Designing a minibinder against a 2'-5' RNA ligase family protein

The target was a 2'-5' RNA ligase family protein, possibly a single domain of it: MYLVHTHLELPSGEELPQNIRALVRSAIVSRDLVEHVAVHPTPPSHLTLGFYLLTESLDEAEERAVRVCHRLLCDVPQLATARLTGAGVPLMPLAFAPHRVD

Its site combined a set of strands bearing histidines and tyrosines, a helix presenting two arginines, and a largely hydrophobic, proline-rich stretch near the C-terminus.

The starting design was a 91-residue minibinder: QLNLSVEIYKLDDNEYDMVIFDDKKMLEAFYAEKKDDKLEGLTVRDETPDGIKGKGLIIYDIKKNTLTVYVDGIDKNGKPFTETLTFQLQN

Co-folded model of the target and the binder:
Amino acid sequence: MYLVHTHLELPSGEELPQNIRALVRSAIVSRDLVEHVAVHPTPPSHLTLGFYLLTESLDEAEERAVRVCHRLLCDVPQLATARLTGAGVPLMPLAFAPHRVD
Amino acid sequence: QLNLSVEIYKLDDNEYDMVIFDDKKMLEAFYAEKKDDKLEGLTVRDETPDGIKGKGLIIYDIKKNTLTVYVDGIDKNGKPFTETLTFQLQN
């Protein structure tokens, strides 16, 4: 299982609703194949989503995370004007640092 | 030097959204379940561009204010490794 971050930004002057966590969670459907979603708003206008995905590769997980994000932009009216500004992250930077030194 | 802190949002009785910061930079945002005095993340796989692969688990100890990171992995030479790293958080 992979955890993939996506970053969404609302346009200047628009704010995330206070219930954004509930809105995102209720909009996830079974065919998204998302095991869990972590929702982290950074008010007023930035949203980080963490998707838990059962895929064979990290590349496949990142592709699915982007697809789910684009569907959420279509299906959640409060996110309709948001932009996907980034996807993917080193999920375990704290764990891998000792083994990246040669 | 790492200056780690966490933000914790209760979703339900035993479910939380957590974020780890290094100073003001977000490092990790993850889902956790409460078990006794610990918030336990889910075991996840990760891969570095230089070929390190592994499974990781993050556990937050509420009473100690510590993060523990457990990793089982394979280094870029194909050699298995395990790590347990404990970080004392600020605040």

Each step made one or two substitutions in the best design so far, which we will call the parent. All structures and binding effects here were computed, and would need experiments to confirm them.

Step 1. When the binder underwent R45F/E47S, the complex was predicted to form far less readily. Both original residues, on the binder's fifth strand, had hydrogen-bonded to target Y2. R45 had also paired its backbone with target M1, while E47 lay against target L58. The variant could not be placed reliably, perhaps because phenylalanine and the short serine could not replace those polar links.

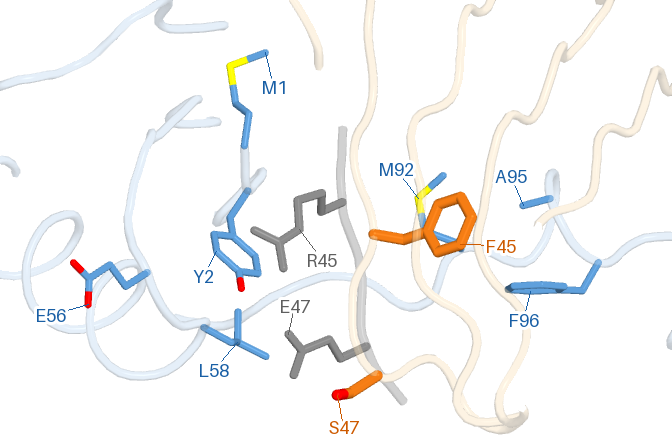
R45F/E47S, with old side chains in gray, new ones in orange, and target residues including M1, Y2 and L58 in blue. The close-ups each come from a single predicted structure, whose polar contacts are dashed; the description keeps to bonds found in a majority of the models.

Step 2. Next came E28D/F81M, which gave a far looser binder than the parent in the prediction. On the third strand, E28 had rested on target L91, which the shorter aspartate only grazed. On the eighth, F81 had leaned on target F96 and H99, whereas methionine found no lasting partner. Binder R45 and D46 also lost hydrogen bonds. Either substitution could have been responsible.

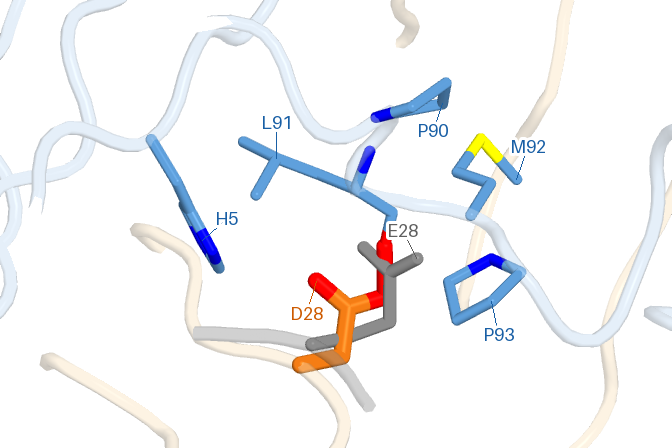
E28D beside target H5 and P90 through P93.

Step 3. One change was made, D17E, and computed binding stayed about the same. From the second strand, aspartate had formed salt bridges with target R21 and R25. Glutamate kept only the first, but still touched target A38 and hydrogen-bonded to the backbone of target V39. Either acid seemed to serve, and the parent kept D17.

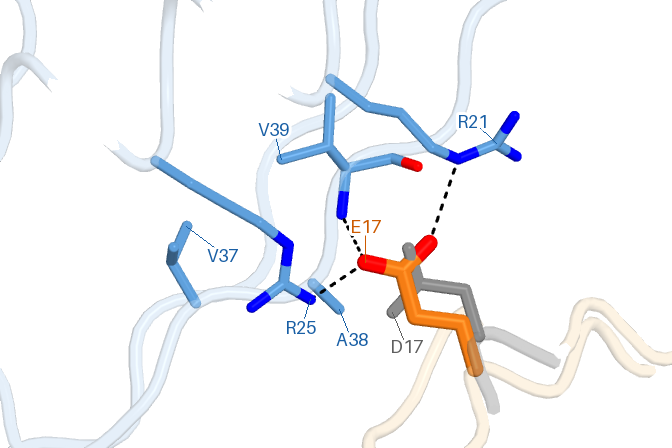
D17E with target R21, R25, A38 and V39.

Step 4. With E28D/L42I, the complex was expected to form much less readily. Binder L42 had reached from a loop to target M1, H36 and Y52, and E28 to target L91. No dependable arrangement emerged for the variant. Isoleucine branches closer to the backbone and may have fitted poorly, but E28D had now appeared in two large declines.

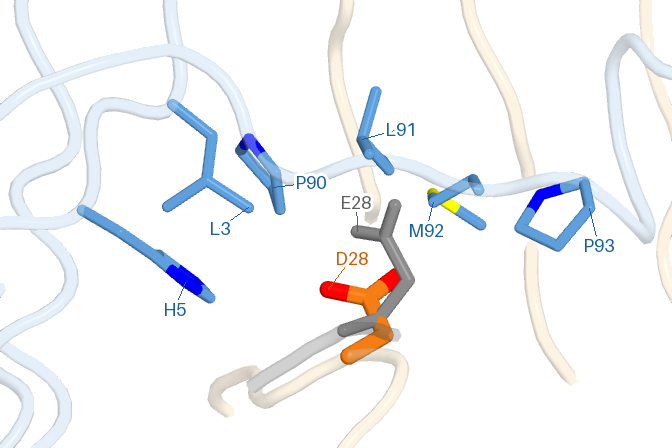
E28D among target L3, H5 and P90 through P93.

Step 5. The substitution under evaluation was A29V, and the result was a binder predicted to be tighter than the parent. Alanine, on the third strand, had offered only a backbone hydrogen bond to target H5. Valine kept that bond and nestled against target H5, A38, H40 and T48, so its extra methyl groups probably filled unused space. Binder Y9 also gained contact with target H40. This variant became the parent.

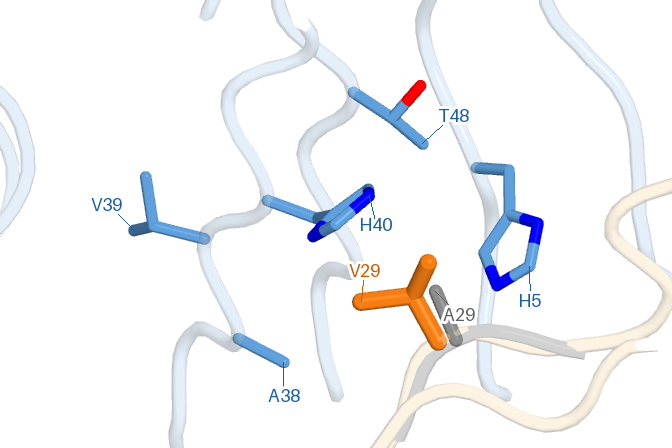
A29V facing target H5, A38, H40 and T48.

Step 6. The binder then received E28M/E83D, and predicted binding declined sharply. In this parent, E28 lay against target H5 and P90, and E83, on the eighth strand, hydrogen-bonded to target H99. One substitution removed a charge and the other shortened an acid, but the variant's placement was too uncertain to show what either did.

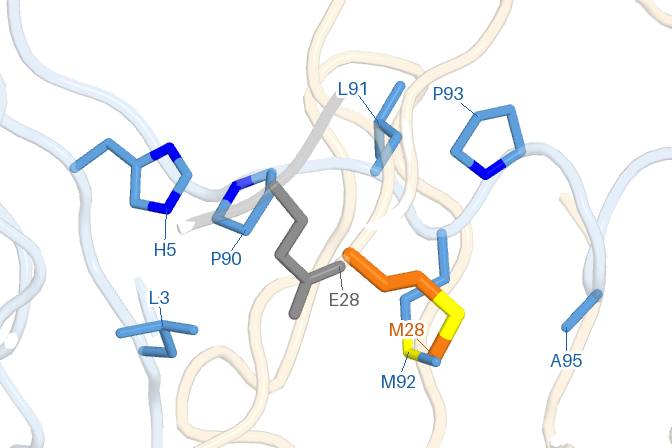
E28M laid onto the parent's pose, near target H5, P90 and M92.

Step 7. When E7A was introduced, the modelled complex formed far less readily. E7, on the first strand, had only brushed target H40, and the alanine variant had no trustworthy pose. So slight a contact did not explain so large a loss.

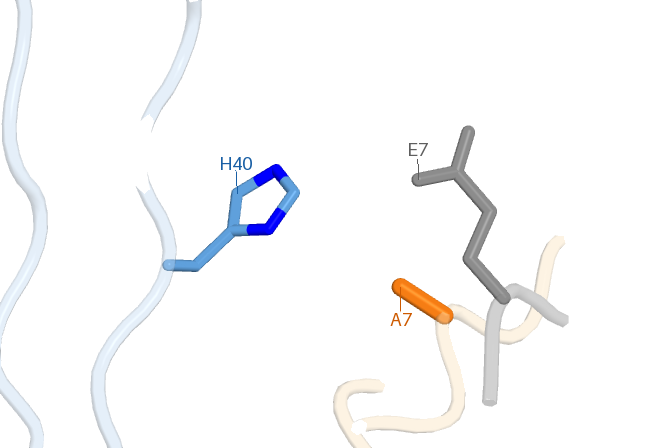
E7A overlaid on the parent's pose, beside target H40.

Step 8. Then E28I was evaluated, and it yielded a much looser binder by prediction. Glutamate had contacted target H5 and P90, while with isoleucine the binder could not be positioned with confidence. Position 28 had now been changed alone. Together with the aspartate and methionine variants, this suggested that both the length and the charge of glutamate mattered.

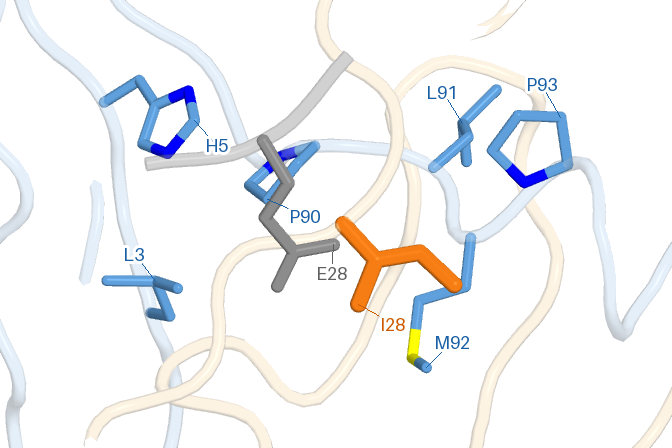
E28I set on the parent's pose, with target L3, H5 and P90.

Step 9. A charge was reversed with D50K, and computed binding was essentially unchanged. This loop aspartate had no persistent target contact, and lysine merely skimmed target V101, consistent with a position at the margin of the interface. A few contacts slipped elsewhere without evident cost. The parent was retained.

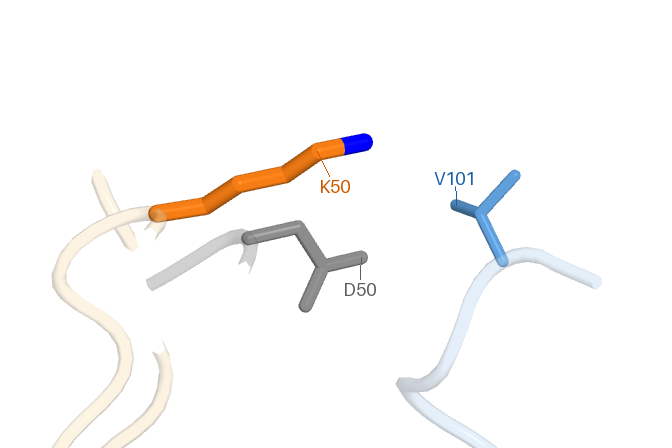
D50K near target V101.

Step 10. Once the binder underwent I52Y, its complex was expected to form far less readily. The isoleucine, on the sixth strand, had sat against target F96, H99 and R100. Tyrosine may have been too bulky or too polar for that spot, although no reliable structure was available to check this.

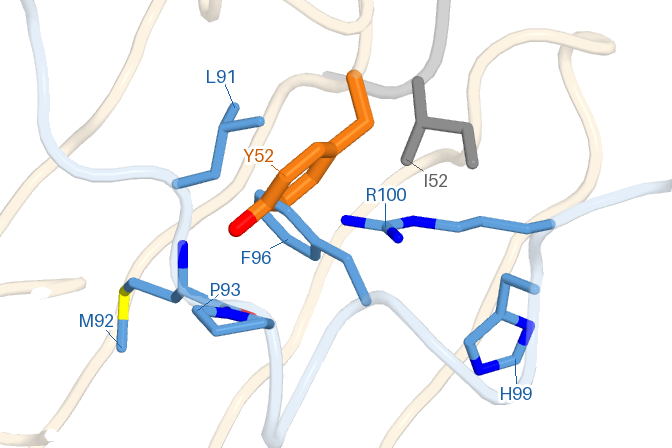
I52Y superimposed on the parent's pose, near target F96, H99 and R100.

Step 11. The next candidate, R45Q, was predicted to bind much more loosely than the parent. Arginine had lain against target Y2 while its backbone hydrogen-bonded to that of target M1. The variant's position was left unresolved. Since glutamine could in principle make the same backbone bond, arginine's length or charge was probably what counted.

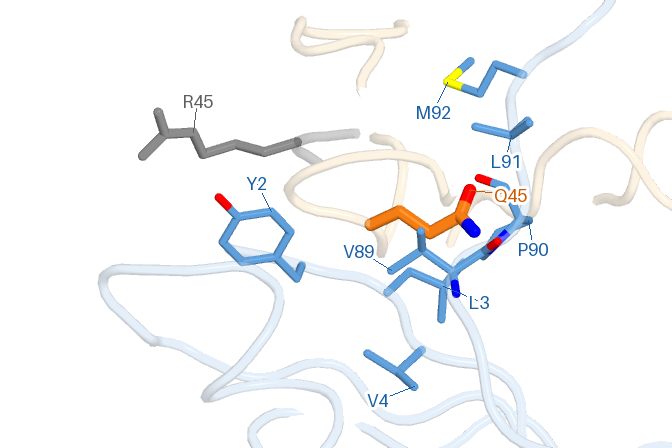
R45Q laid onto the parent's pose, with target Y2, L3 and V89 through M92.

Step 12. A change was made on the sixth strand, G56E, and predicted binding improved. Glycine had been in faint contact with target M92, and glutamate was in equally faint contact with target F96, so the contacts did not account for the gain. G56E was carried forward alongside A29V.

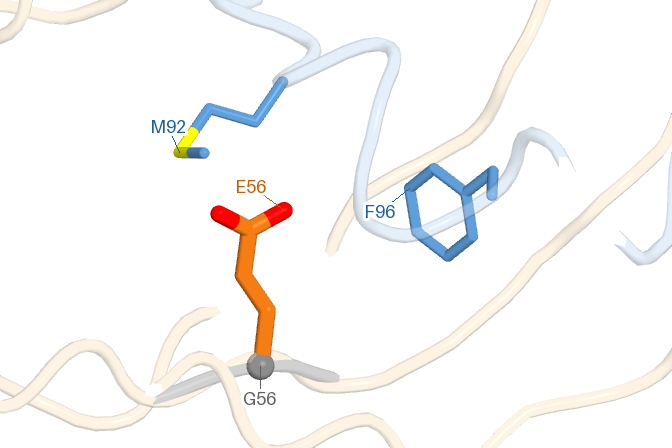
G56E with target M92 and F96.

Step 13. With L27M/D46F, the complex was computed to form more readily. In the parent, L27 on the third strand had only grazed the target. Methionine settled against target L91 and M92, and its backbone hydrogen-bonded to theirs. On the fifth strand, D46 had touched target F96, whereas phenylalanine lay on target P93, a pairing that suits an aromatic ring. Nearby contacts shifted too: binder I20 gained target M92, while binder L4 lost target L94. The pair apparently fitted this hydrophobic stretch better, though neither could be credited alone. Both entered the parent.

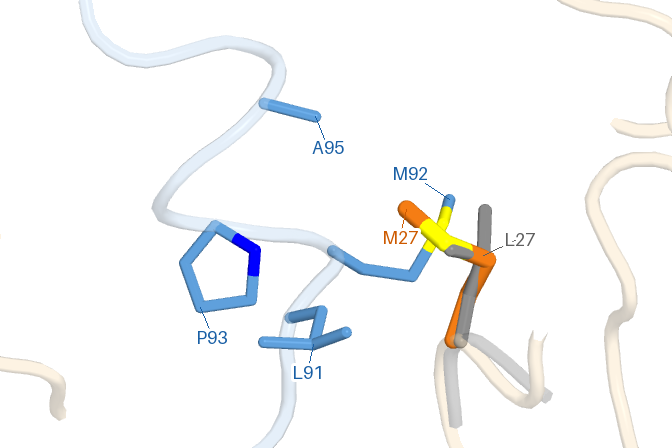
L27M beside target L91, M92, P93 and A95.

Step 14. Under evaluation next was Y9Q/D17L, which produced a looser binder in the prediction. Y9, on the first strand, had rested against target R21 and H40, and glutamine hydrogen-bonded to that arginine instead. Leucine touched target A38, V39 and H40, but gave up aspartate's salt bridge to target R21 and its hydrogen bond to the V39 backbone. Losing the acid was a plausible cause, though losing the ring may have contributed.

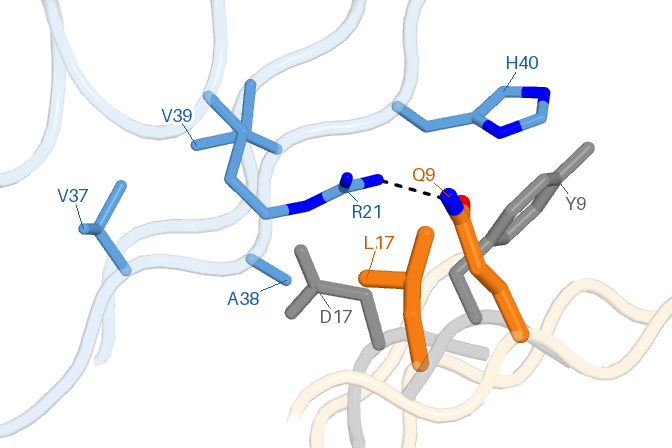
Y9Q/D17L with target R21 and V37 through H40.

Step 15. The binder was given F30L/I52L, with no appreciable change in modelled binding. At position 30, on the third strand, either residue only brushed target L3, A38 and Y52. At binder position 52, leucine traded contact with target A97 for target R100. These hydrophobic exchanges appeared tolerable together, but were not kept.

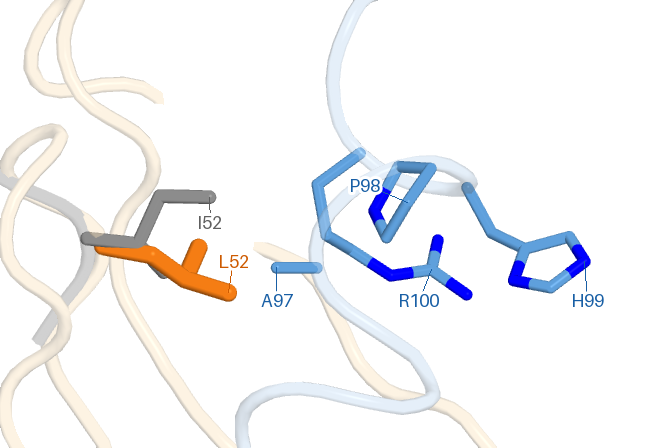
I52L alongside target A97 through R100.

Step 16. After F46I/E47Q, the complex was predicted to form less readily. Isoleucine lost the ring's contact with target P93 and found no stable replacement. Glutamine lost the hydrogen bond to target Y2 and scarcely reached target L58. Both fifth-strand neighbors had thus let go, and their shares in the decline could not be separated.

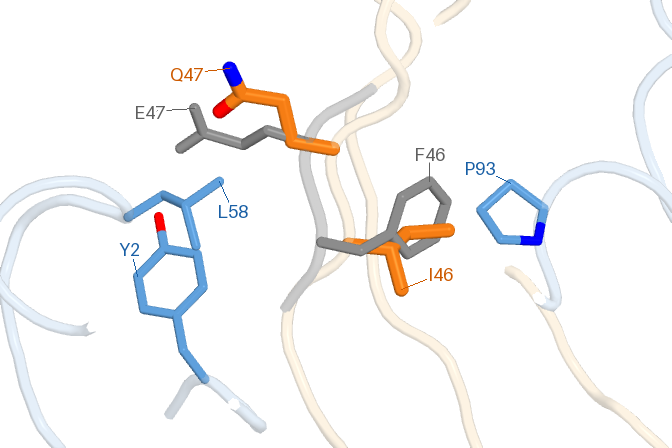
F46I/E47Q with target Y2, L58 and P93.

Step 17. It was then the turn of V44F, and the binder was expected to be about as tight as the parent. Valine, on the fifth strand, had contacted target Y2, L3 and Y52. Phenylalanine kept the first two and exchanged the third for target P90 and P93. Gains and losses seemed to balance, and valine stayed.

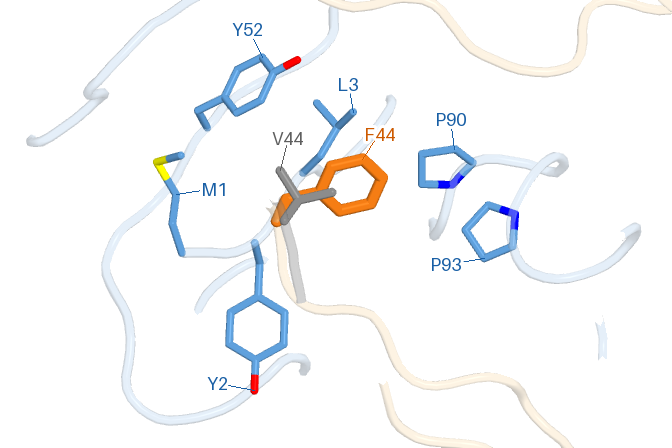
V44F among target Y2, L3, Y52, P90 and P93.

Step 18. The change F21I/M27V was made, and the outcome was a steep decline in predicted binding. F21, on the second strand, had hardly touched target H40, and isoleucine made no consistent contact. Valine retained methionine's links to target L91 but lost both the packing and the backbone bond with target M92. Neighboring binder residues K25 and M26 lost contacts too. That pointed toward position 27, without excluding a role for F21I.

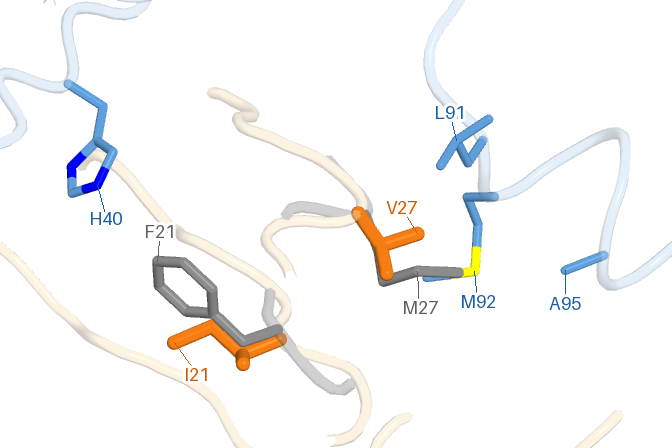
F21I/M27V with target H40, L91, M92 and A95.

The best design overall came from step 13. It carried L27M/A29V/D46F/G56E, had a confidently modelled interface, and was predicted to bind far better than the starting design.

Its sequence was: QLNLSVEIYKLDDNEYDMVIFDDKKMMEVFYAEKKDDKLEGLTVRFETPDGIKGKELIIYDIKKNTLTVYVDGIDKNGKPFTETLTFQLQN

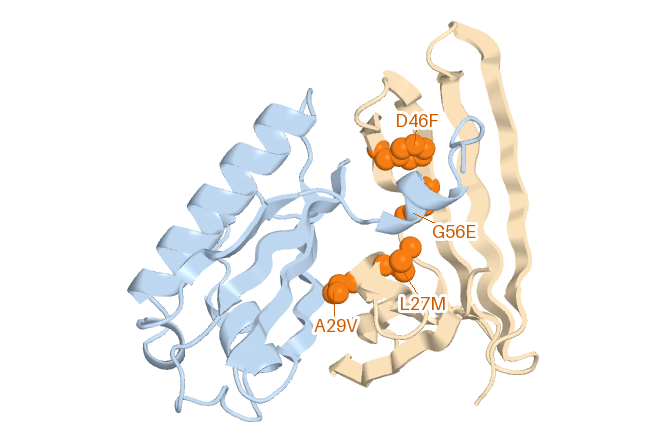
The whole final complex, with the target in pale blue, the binder in pale orange and the side chains of L27M/A29V/D46F/G56E as orange spheres.

So what did this target want from a binder? Along the binder's third strand, the predictions favored a compact hydrophobic valine at 29 against target H5, A38, H40 and T48, glutamate at 28, and methionine at 27 alongside target L91 and M92. That methionine was favored jointly with an aromatic ring at 46, over target P93. Beside the ring, binder R45 and E47 supplied long polar side chains for target Y2, while position 44 accepted valine or phenylalanine. An acid at 17 suited target R21. Binder Y31 and L42 covered target H36 and Y52, and binder V69, V71, L85 and F87 gathered around target F96, though none of these was tested alone.

The predictions also favored glutamate at binder positions 7 and 56, for reasons the contacts left open. They argued most directly against alanine at 7, isoleucine at 28, glutamine at 45 and tyrosine at 52, where an aliphatic side chain was preferred. Less directly, through paired substitutions, they discouraged the other replacements of E28, removing the acids at 17 and 47, and placing beta-branched side chains at 27 and 46.